# A nanobody against a Streptomyces peptidoglycan-binding domain-containing protein

Target sequence: MLDSNDHRYSRATALWQLFLQAQGYYDGSIDCDFGPQTTAATAAFQRDFHLEDDGSAGPATLSVADDFLGDEGNNRDIGVYGQVAWIEIFRRVNGVYYGWINGAWRSASYTSSAGCA

Starting nanobody: QVQLVESGGGSVQAGGSLRLSCAASGTDLRIYLAGWFRQAPGKEREGVAALFVPHDITYYADSVKGRFTVSLDNAKNTVYLQMNSLKPEDTALYYCAASSKPSRYHLRPYPYDYWGQGTQVTVSA

Co-folded model of the target and the binder:
């Protein structure tokens, strides 16, 4: 669960912002802040997929987003089908997820926002 | 390669119903979008109904909402379009389409990789 109350300031939020950006719902900075702009982008994604548009990235919302991810087959790289292109912005190494956040590969974290804009 | 074959087109009087079928065959490629498009003479091809397959989410053009229903039979790899309360304005060549890639653009032709040859629907006044 990610929203303005749960893990609001985190690199997990940044990975969600990267996904929303790839889909064209979010054009803000990758600031790791589940603020009003990220909330609005989350709700827009939810509406387009007929989910409850509460602006909270819960299990149902993340399940739809997962359909846009693809394994590159090298046990590391994960791409996203974006608006018009396949984009390689995620990785998974030894069970830990990473995102291409502000010019570097940074691990997901529900508690740290280090490396955010 | 995915091949799509439409059937069920024909002529009907206004107020009538038709059910179109679109049978998919070919590789075991995963399909994320399935949709119906139509094109009347002198007009652009337009999206009619679509399905985001993994979650069975349906989309309809405003002009057909409440009258048409899209559905999928996974066991038969077949997409249906049930068309009720047909109007002369629904007269068109109807195409089945599919995409092996997910997309938010369900009723636009752009994301669809595979297309059938079309089946004619004619609705007389």
């Amino acid at each position: 669960m990610l929203d303005s109350n749960d893990h609001r300031y985190s690199r997990a939020t940044a990975l969600w912002q990267l996904f929303l950006q790839a889909q064209g719902y979010y054009d803000g900075s990758i600031d790791c802040d589940f603020g009003p702009q990220t909330t609005a982008a989350t709700a827009a994604f939810q509406r387009d997929f007929h989910l409850e548009d509460d602006g909270s990235a819960g299990p149902a919302t993340l399940s739809v987003a997962d359909d846009f991810l693809g394994d590159e087959g090298n046990n590391r790289d994960i791409g996203v089908y974006g608006q018009v292109a396949w984009i390689e912005i995620f990785r998974r190494v030894n069970g830990v997820y990473y995102g291409w956040i502000n010019g570097a590969w940074r691990s997901a974290s529900y508690t740290s926002s280090a490396g955010c804009a | 390669q995915v091949q799509l074959v439409e059937s069920g087109g024909g002529s009907v009087q206004a107020g009538g119903s038709l059910r179109l079928s679109c049978a998919a065959s070919g590789t075991d490629l995963r399909i994320y979008l399935a949709g119906w498009f139509r094109q009347a003479p002198g007009k652009e091809r337009e999206g009619v109904a679509a399905l985001f397959v993994p979650h069975d989410i349906t989309y309809y053009a405003d002009s057909v909402k409440g009258r048409f229903t899209v559905s999928l039979d996974n066991a038969k790899n077949t997409v249906y379009l049930q068309m009720n309360s047909l109007k002369p304005e629904d007269t068109a060549l109807y195409y089945c389409a599919a995409s092996s890639k997910p997309s938010r653009y369900h009723l636009r032709p752009y994301p669809y990789d595979y297309w059938g040859q079309g089946t004619q629907v004619t609705v007389s006044a």

The site on this Streptomyces protein combines helix residues (Gln23, Asp48, Phe49, Ser63, Val64, Asp67, Phe68) with loop residues (Gly24, Tyr25, His50, and Tyr81 through Ala85). The nanobody reaches it through its three binding loops, CDR1, CDR2 and CDR3. Numbering is sequential along each chain, without an antibody scheme.

All structures and binding outcomes here are computed, not measured. Each variant changes the working design, the best nanobody so far, and is compared with it.

## CDR3 and its neighbouring loops

Q: What do Tyr59His in CDR2 and Arg104Ile in CDR3 do to the starting design?

A: They are predicted to weaken binding. Arg104 forms a salt bridge with target Asp48 and hydrogen bonds to Tyr25 and the Gln23 backbone. Isoleucine can only pack, here against target Tyr25, Phe49 and Phe68. His59 keeps the tyrosine's contacts, so position 104 is the likelier cause.

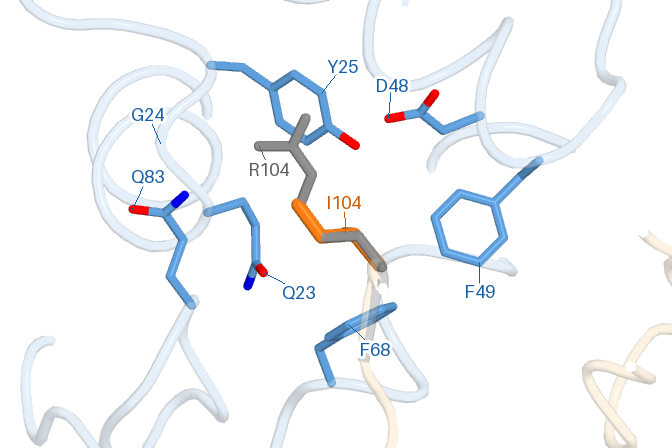
Arg104Ile near target Gln23, Tyr25, Asp48 and Phe49, with the old side chain gray, the new one orange and target residues blue. Only one of the repeated predictions is pictured each time, with dashes for its possible hydrogen bonds; a bond that most other predictions lack is treated as absent in the text.

Q: How does a variant with Pro54Gly, Pro102Asn and Tyr110Arg fare?

A: It ranks far worse, with no reliable bound structure. Originally, Pro54 rests on target Asp67, Pro102 on Phe68 and Tyr81, and Tyr110 hydrogen-bonds to the Val84 backbone. Losing both prolines may loosen CDR2 and CDR3, though no change is isolated.

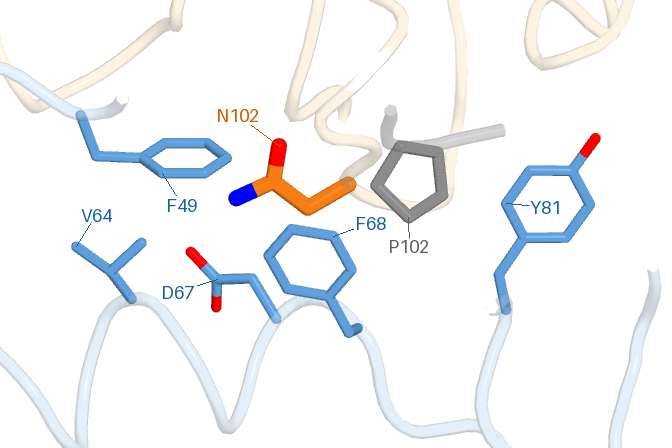
Pro102Asn beside target Phe49, Phe68 and Tyr81.

Q: What happens with Arg104Lys alone?

A: The ranking is essentially unchanged, and arginine stays. Lysine keeps the hydrogen bond to the target's Gln23 backbone and the packing on Tyr25 and Phe49, but loses the Asp48 salt bridge and Tyr25 hydrogen bond. A long, positive side chain may matter more than those particular bonds.

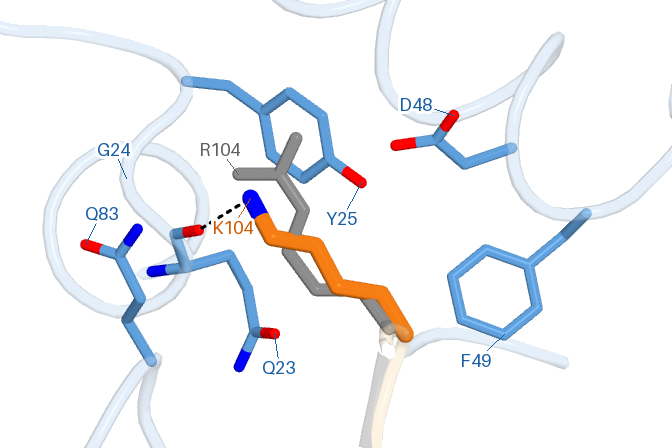
Arg104Lys among target Gln23, Tyr25, Asp48 and Phe49.

Q: What follows from Tyr32Arg in CDR1 with Tyr105Asn in CDR3?

A: The predicted effect is negative. Arg32 gains a hydrogen bond to the target's Asp67 backbone, but binder Arg30 loses its salt bridge to that residue. The shorter Asn105 only grazes target Gln83, where tyrosine packed and hydrogen-bonded. Either loss could contribute.

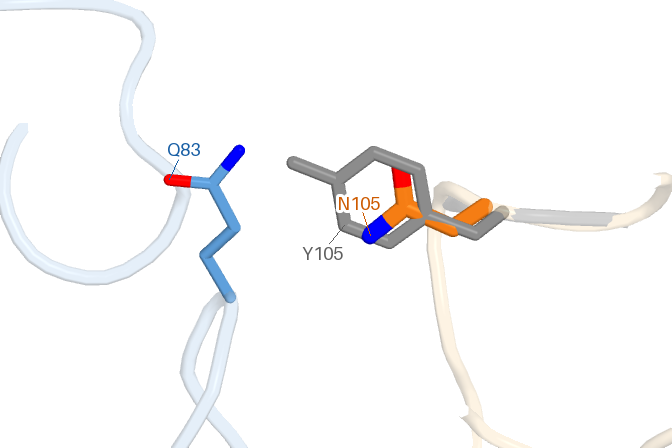
Tyr105Asn next to target Gln83.

Q: What about Lys101Val and His106Phe, both in CDR3?

A: The prediction is about level, and neither is kept. Val101 still packs on target Tyr81 and Phe106 on Phe49, while binder Arg104 loses its hydrogen bond to Tyr25. Greater hydrophobicity brings no evident advantage here.

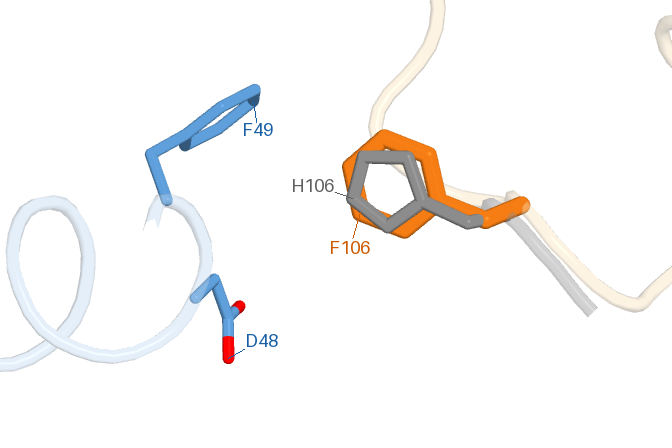
His106Phe beside target Asp48 and Phe49.

## Around the target's Phe49 and Phe68

Q: How do Arg30Tyr, Ile57Pro and Arg104Tyr work together?

A: They give a large predicted loss and no dependable binding pose. The variant removes the positive charges facing target Asp67 and Asp48. Proline may also distort CDR2, where Ile57 lay against target Phe49 and His50.

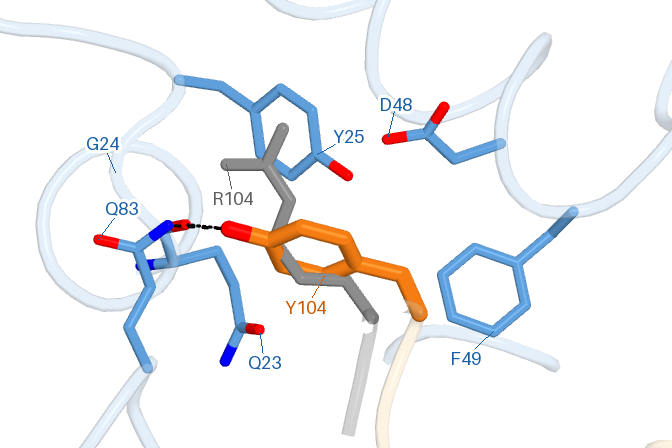
Arg104Tyr near target Gln23, Tyr25, Asp48 and Phe49.

Q: What is the effect of Tyr59Val with Tyr105Thr?

A: Binding is predicted to weaken sharply, and the complex cannot be modelled with confidence. Tyr59 packed on target His50 and hydrogen-bonded to the Asp48 backbone, while Tyr105 engaged Gln83. The short, branched replacements probably lack that reach.

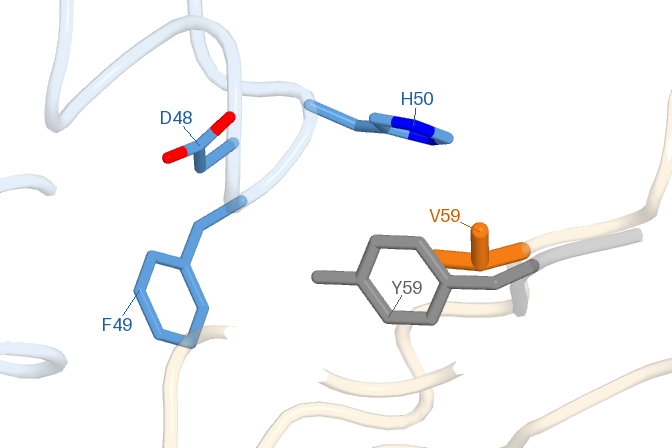
Tyr59Val beside target Asp48, Phe49 and His50.

Q: Where do Pro102Ser and Arg104Phe leave the design?

A: It ranks far worse, with its placement uncertain. Serine lacks the ring that rested on target Phe68 and Tyr81. Phenylalanine's side chain offers neither arginine's charge nor its hydrogen bonds.

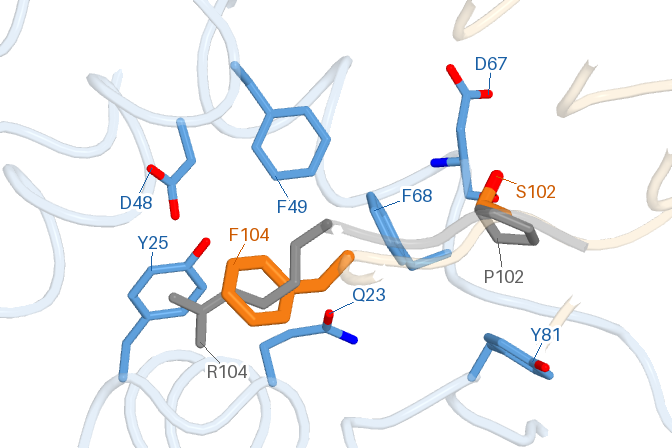
Arg104Phe and Pro102Ser with target Tyr25, Asp48, Phe68 and Tyr81.

Q: What comes of Phe52Ala and Pro54Ala in CDR2?

A: The predicted effect is strongly negative, and no convincing pose emerges. Phe52 covered target Phe49 and Phe68, and Pro54 lay against Asp67. Alanines plausibly leave this largely aromatic patch underfilled.

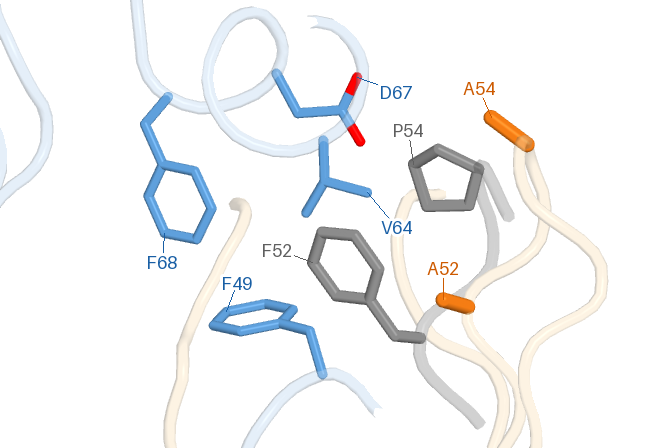
Phe52Ala and Pro54Ala facing target Phe49, Asp67 and Phe68.

Q: How does the combination of Tyr59Phe, Pro102Arg and Arg104Asn rank?

A: It ranks far worse and has no trustworthy bound arrangement. Position 59 loses its hydroxyl, position 102 puts a bulky charge where proline met target Phe68 and Tyr81, and position 104 becomes short and neutral. Their shares cannot be separated.

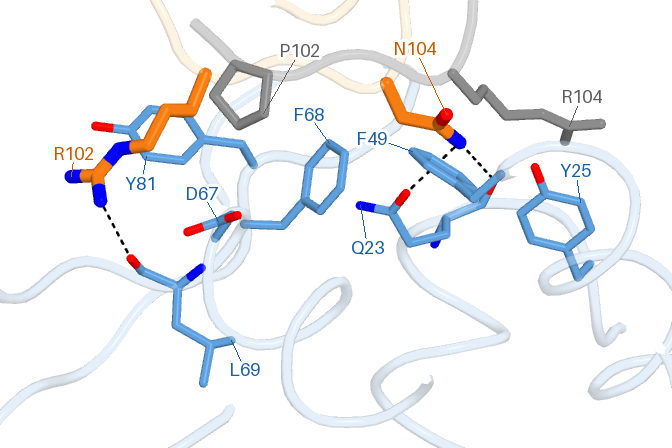
Arg104Asn and Pro102Arg near target Tyr25, Phe49, Phe68 and Tyr81.

Q: What if Pro102Ser is paired with Tyr105Ala?

A: The result is a predicted loss. Ser102 keeps target Phe68 and hydrogen-bonds to the Asp67 backbone, but gives up Tyr81. Ala105 makes no lasting contact, although binder Tyr110 gains a bond to the target's Gln83 backbone. Serine is thus compatible with a pose, hinting that Arg104Phe contributed to the earlier, larger loss.

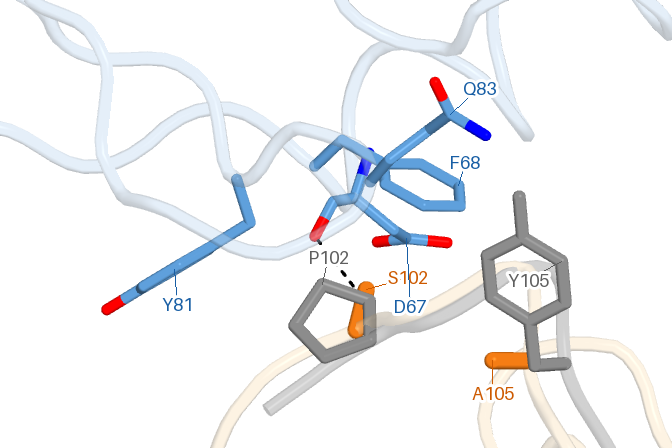
Pro102Ser and Tyr105Ala with target Asp67, Phe68, Tyr81 and Gln83.

## Target Asp67 and the surrounding surface

Q: What does Phe52Tyr do by itself?

A: It is predicted to strengthen binding and enters the working design. The ring stays on target Phe49, no longer packing on Phe68, and gains a hydrogen bond to Asp67. Binder Pro102 also meets Asp67, while Arg30 loses its salt bridge. The hydroxyl probably suits this spot, where aromatic surface borders an acidic group.

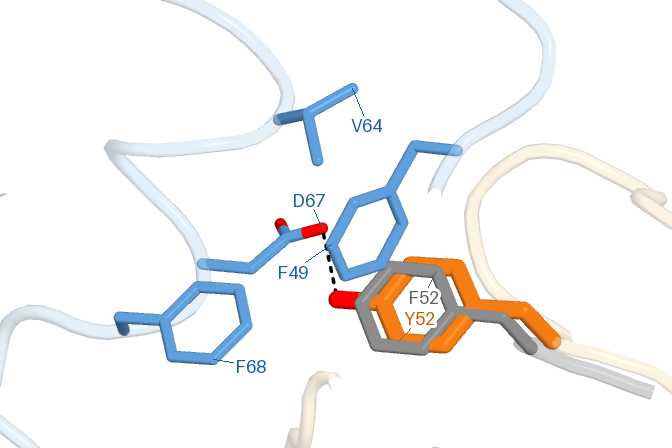
Phe52Tyr among target Phe49, Asp67 and Phe68.

Q: With Tyr52 in place, what do Lys101Arg, Ser103Tyr and His106Gln do?

A: They bring a predicted gain, and all are carried forward. Arg101 retains packing on target Tyr81 and adds a hydrogen bond to the Gly82 backbone. Tyr103 packs on target Gln83, which binder Tyr105 releases, and Gln106 largely withdraws from target Phe49. Binder Arg104 also bonds to the target's Gly24 backbone. A better fit along the target loop may explain the gain, but credit belongs to the set.

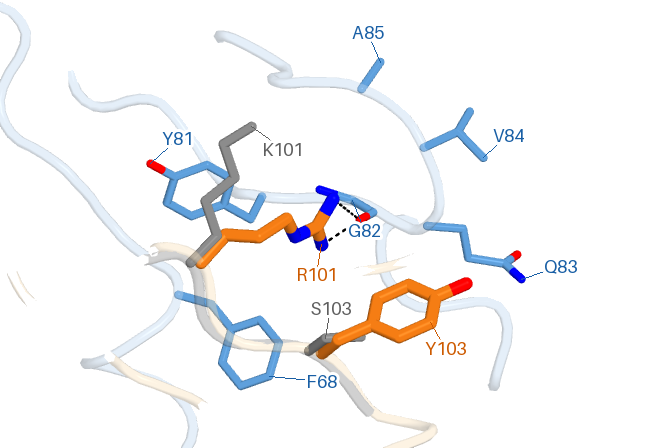
Lys101Arg and Ser103Tyr along target Tyr81, Gly82 and Gln83.

Q: How do Tyr32His and Ile57Phe affect this working design?

A: The variant ranks far worse. Tyr32 now packs on target Asp67, which histidine only brushes, and binder Tyr110 loses its bond to the target's Val84 backbone. Phe57 keeps isoleucine's partners, target Phe49 and His50. These modest shifts do not fully explain so large a drop.

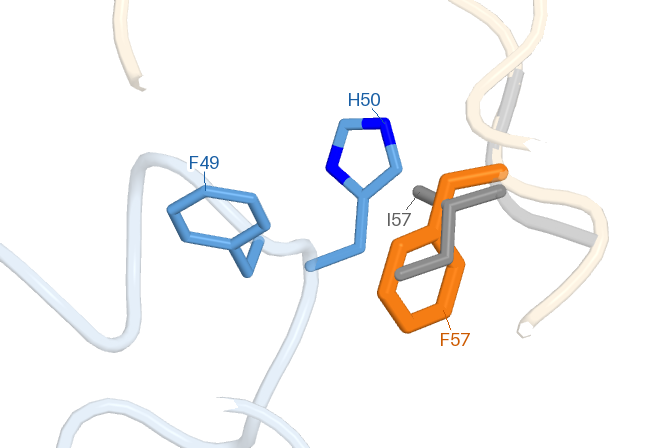
Ile57Phe against target Phe49 and His50.

Q: What results from Leu33Ala in CDR1 and Ser99Ala in CDR3?

A: The predicted effect is positive, and both join the working design. Neither position holds a steady target contact before or after, and binder Tyr32 stops packing on target Asp67. The contacts do not explain the gain; altered loop shape is one possibility.

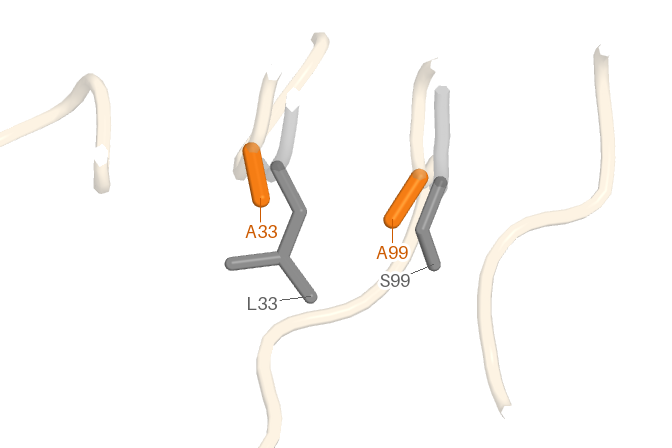
Leu33Ala and Ser99Ala, with no target residue near enough to draw.

## CDR3 between target Tyr25 and Val84

Q: What do Arg104Tyr and Tyr110Asn do?

A: They are predicted to weaken binding greatly. Tyr104 keeps the bond to the target's Gln23 backbone and packs on Tyr25, Phe49 and Gln83, but loses the Asp48 salt bridge and Tyr25 hydrogen bond. Asn110 lets go of target Val84. The added packing, and a new bond from binder Tyr103 to the target's Gln83 backbone, apparently cannot compensate.

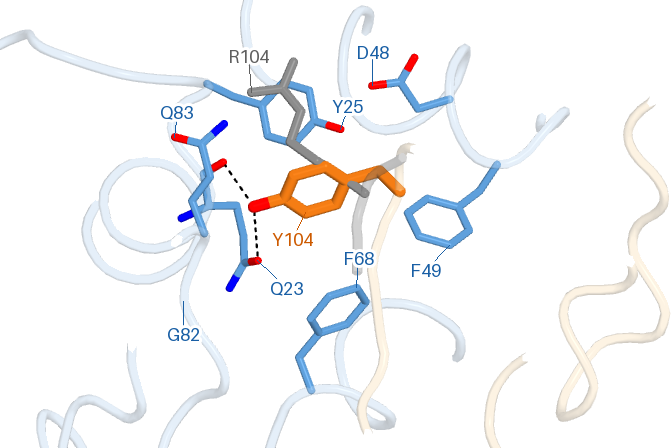
Arg104Tyr among target Gln23, Tyr25, Asp48, Phe49 and Gln83.

Q: How do Ser100Lys, Tyr103Trp and Tyr110Ala fare?

A: This variant ranks worse. Trp103 preserves packing on target Gln83, and Lys100 loses only a glancing contact with Tyr81. Ala110 drops the hydrogen bond to the target's Val84 backbone, the clearest suspect.

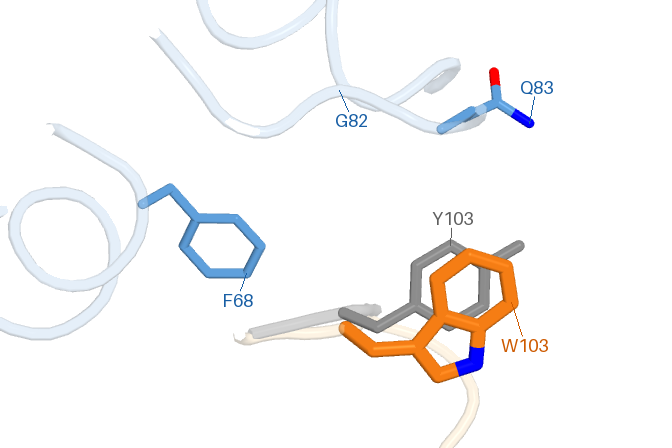
Tyr103Trp beside target Phe68, Gly82 and Gln83.

Q: What is the outcome of Tyr103Phe, Arg104Asp and Tyr110Phe?

A: It is a large predicted loss. Asp104 hydrogen-bonds to target Tyr25 but places a negative charge near Asp48, where repulsion is likely. Without their hydroxyls, Phe103 no longer packs on target Gln83 and Phe110 no longer bonds to Val84.

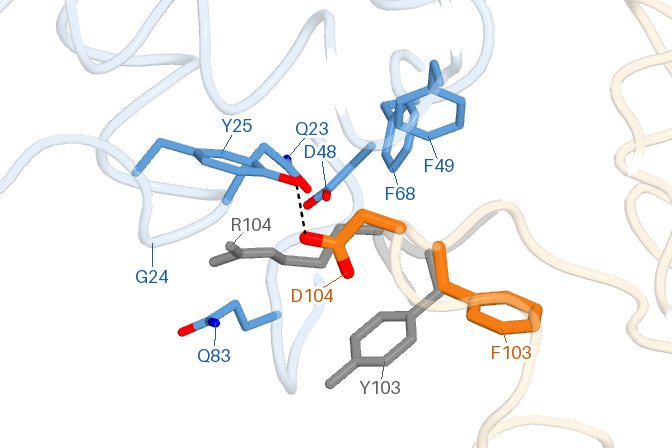
Arg104Asp and Tyr103Phe near target Tyr25, Asp48, Phe49 and Gln83.

## What the target wants from a binder

The best design overall carries Leu33Ala, Phe52Tyr, Ser99Ala, Lys101Arg, Ser103Tyr and His106Gln. It ranks far better than the start, with a confidently predicted interface.

Final nanobody: QVQLVESGGGSVQAGGSLRLSCAASGTDLRIYAAGWFRQAPGKEREGVAALYVPHDITYYADSVKGRFTVSLDNAKNTVYLQMNSLKPEDTALYYCAAASRPYRYQLRPYPYDYWGQGTQVTVSA

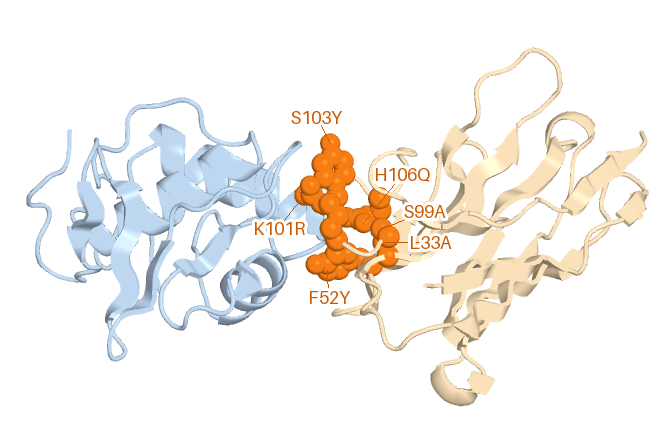
The whole final complex, with the target pale blue, the binder pale orange and side chains that differ from the start as orange spheres.

In CDR2, the predictions favor Tyr52, which packs on target Phe49 and hydrogen-bonds to Asp67; it is the only gain traced to a single change. Binder Arg30, whose salt bridge is present in the final model, Pro54 and His55 also gather around that aspartate. Binder Ile57, Thr58 and Tyr59 hold the target's Asp48 to His50 stretch through packing and backbone hydrogen bonds.

In CDR3, they favor a long, positive residue at 104, arginine or lysine, facing target Gln23, Tyr25 and Asp48. Compact Pro102 fits against target Phe68 and Tyr81, while Arg101, Tyr103 and Tyr110 follow the target loop from Tyr81 to Val84. Away from the target, the alanine pair at binder positions 33 and 99 is preferred.

The predictions argue against neutral or acidic residues at binder position 104, replacing Pro54 or Pro102, and losing the aromatic ring at 52 or the tyrosine at 110. These warnings all come from combined changes, so each is less certain for any one position.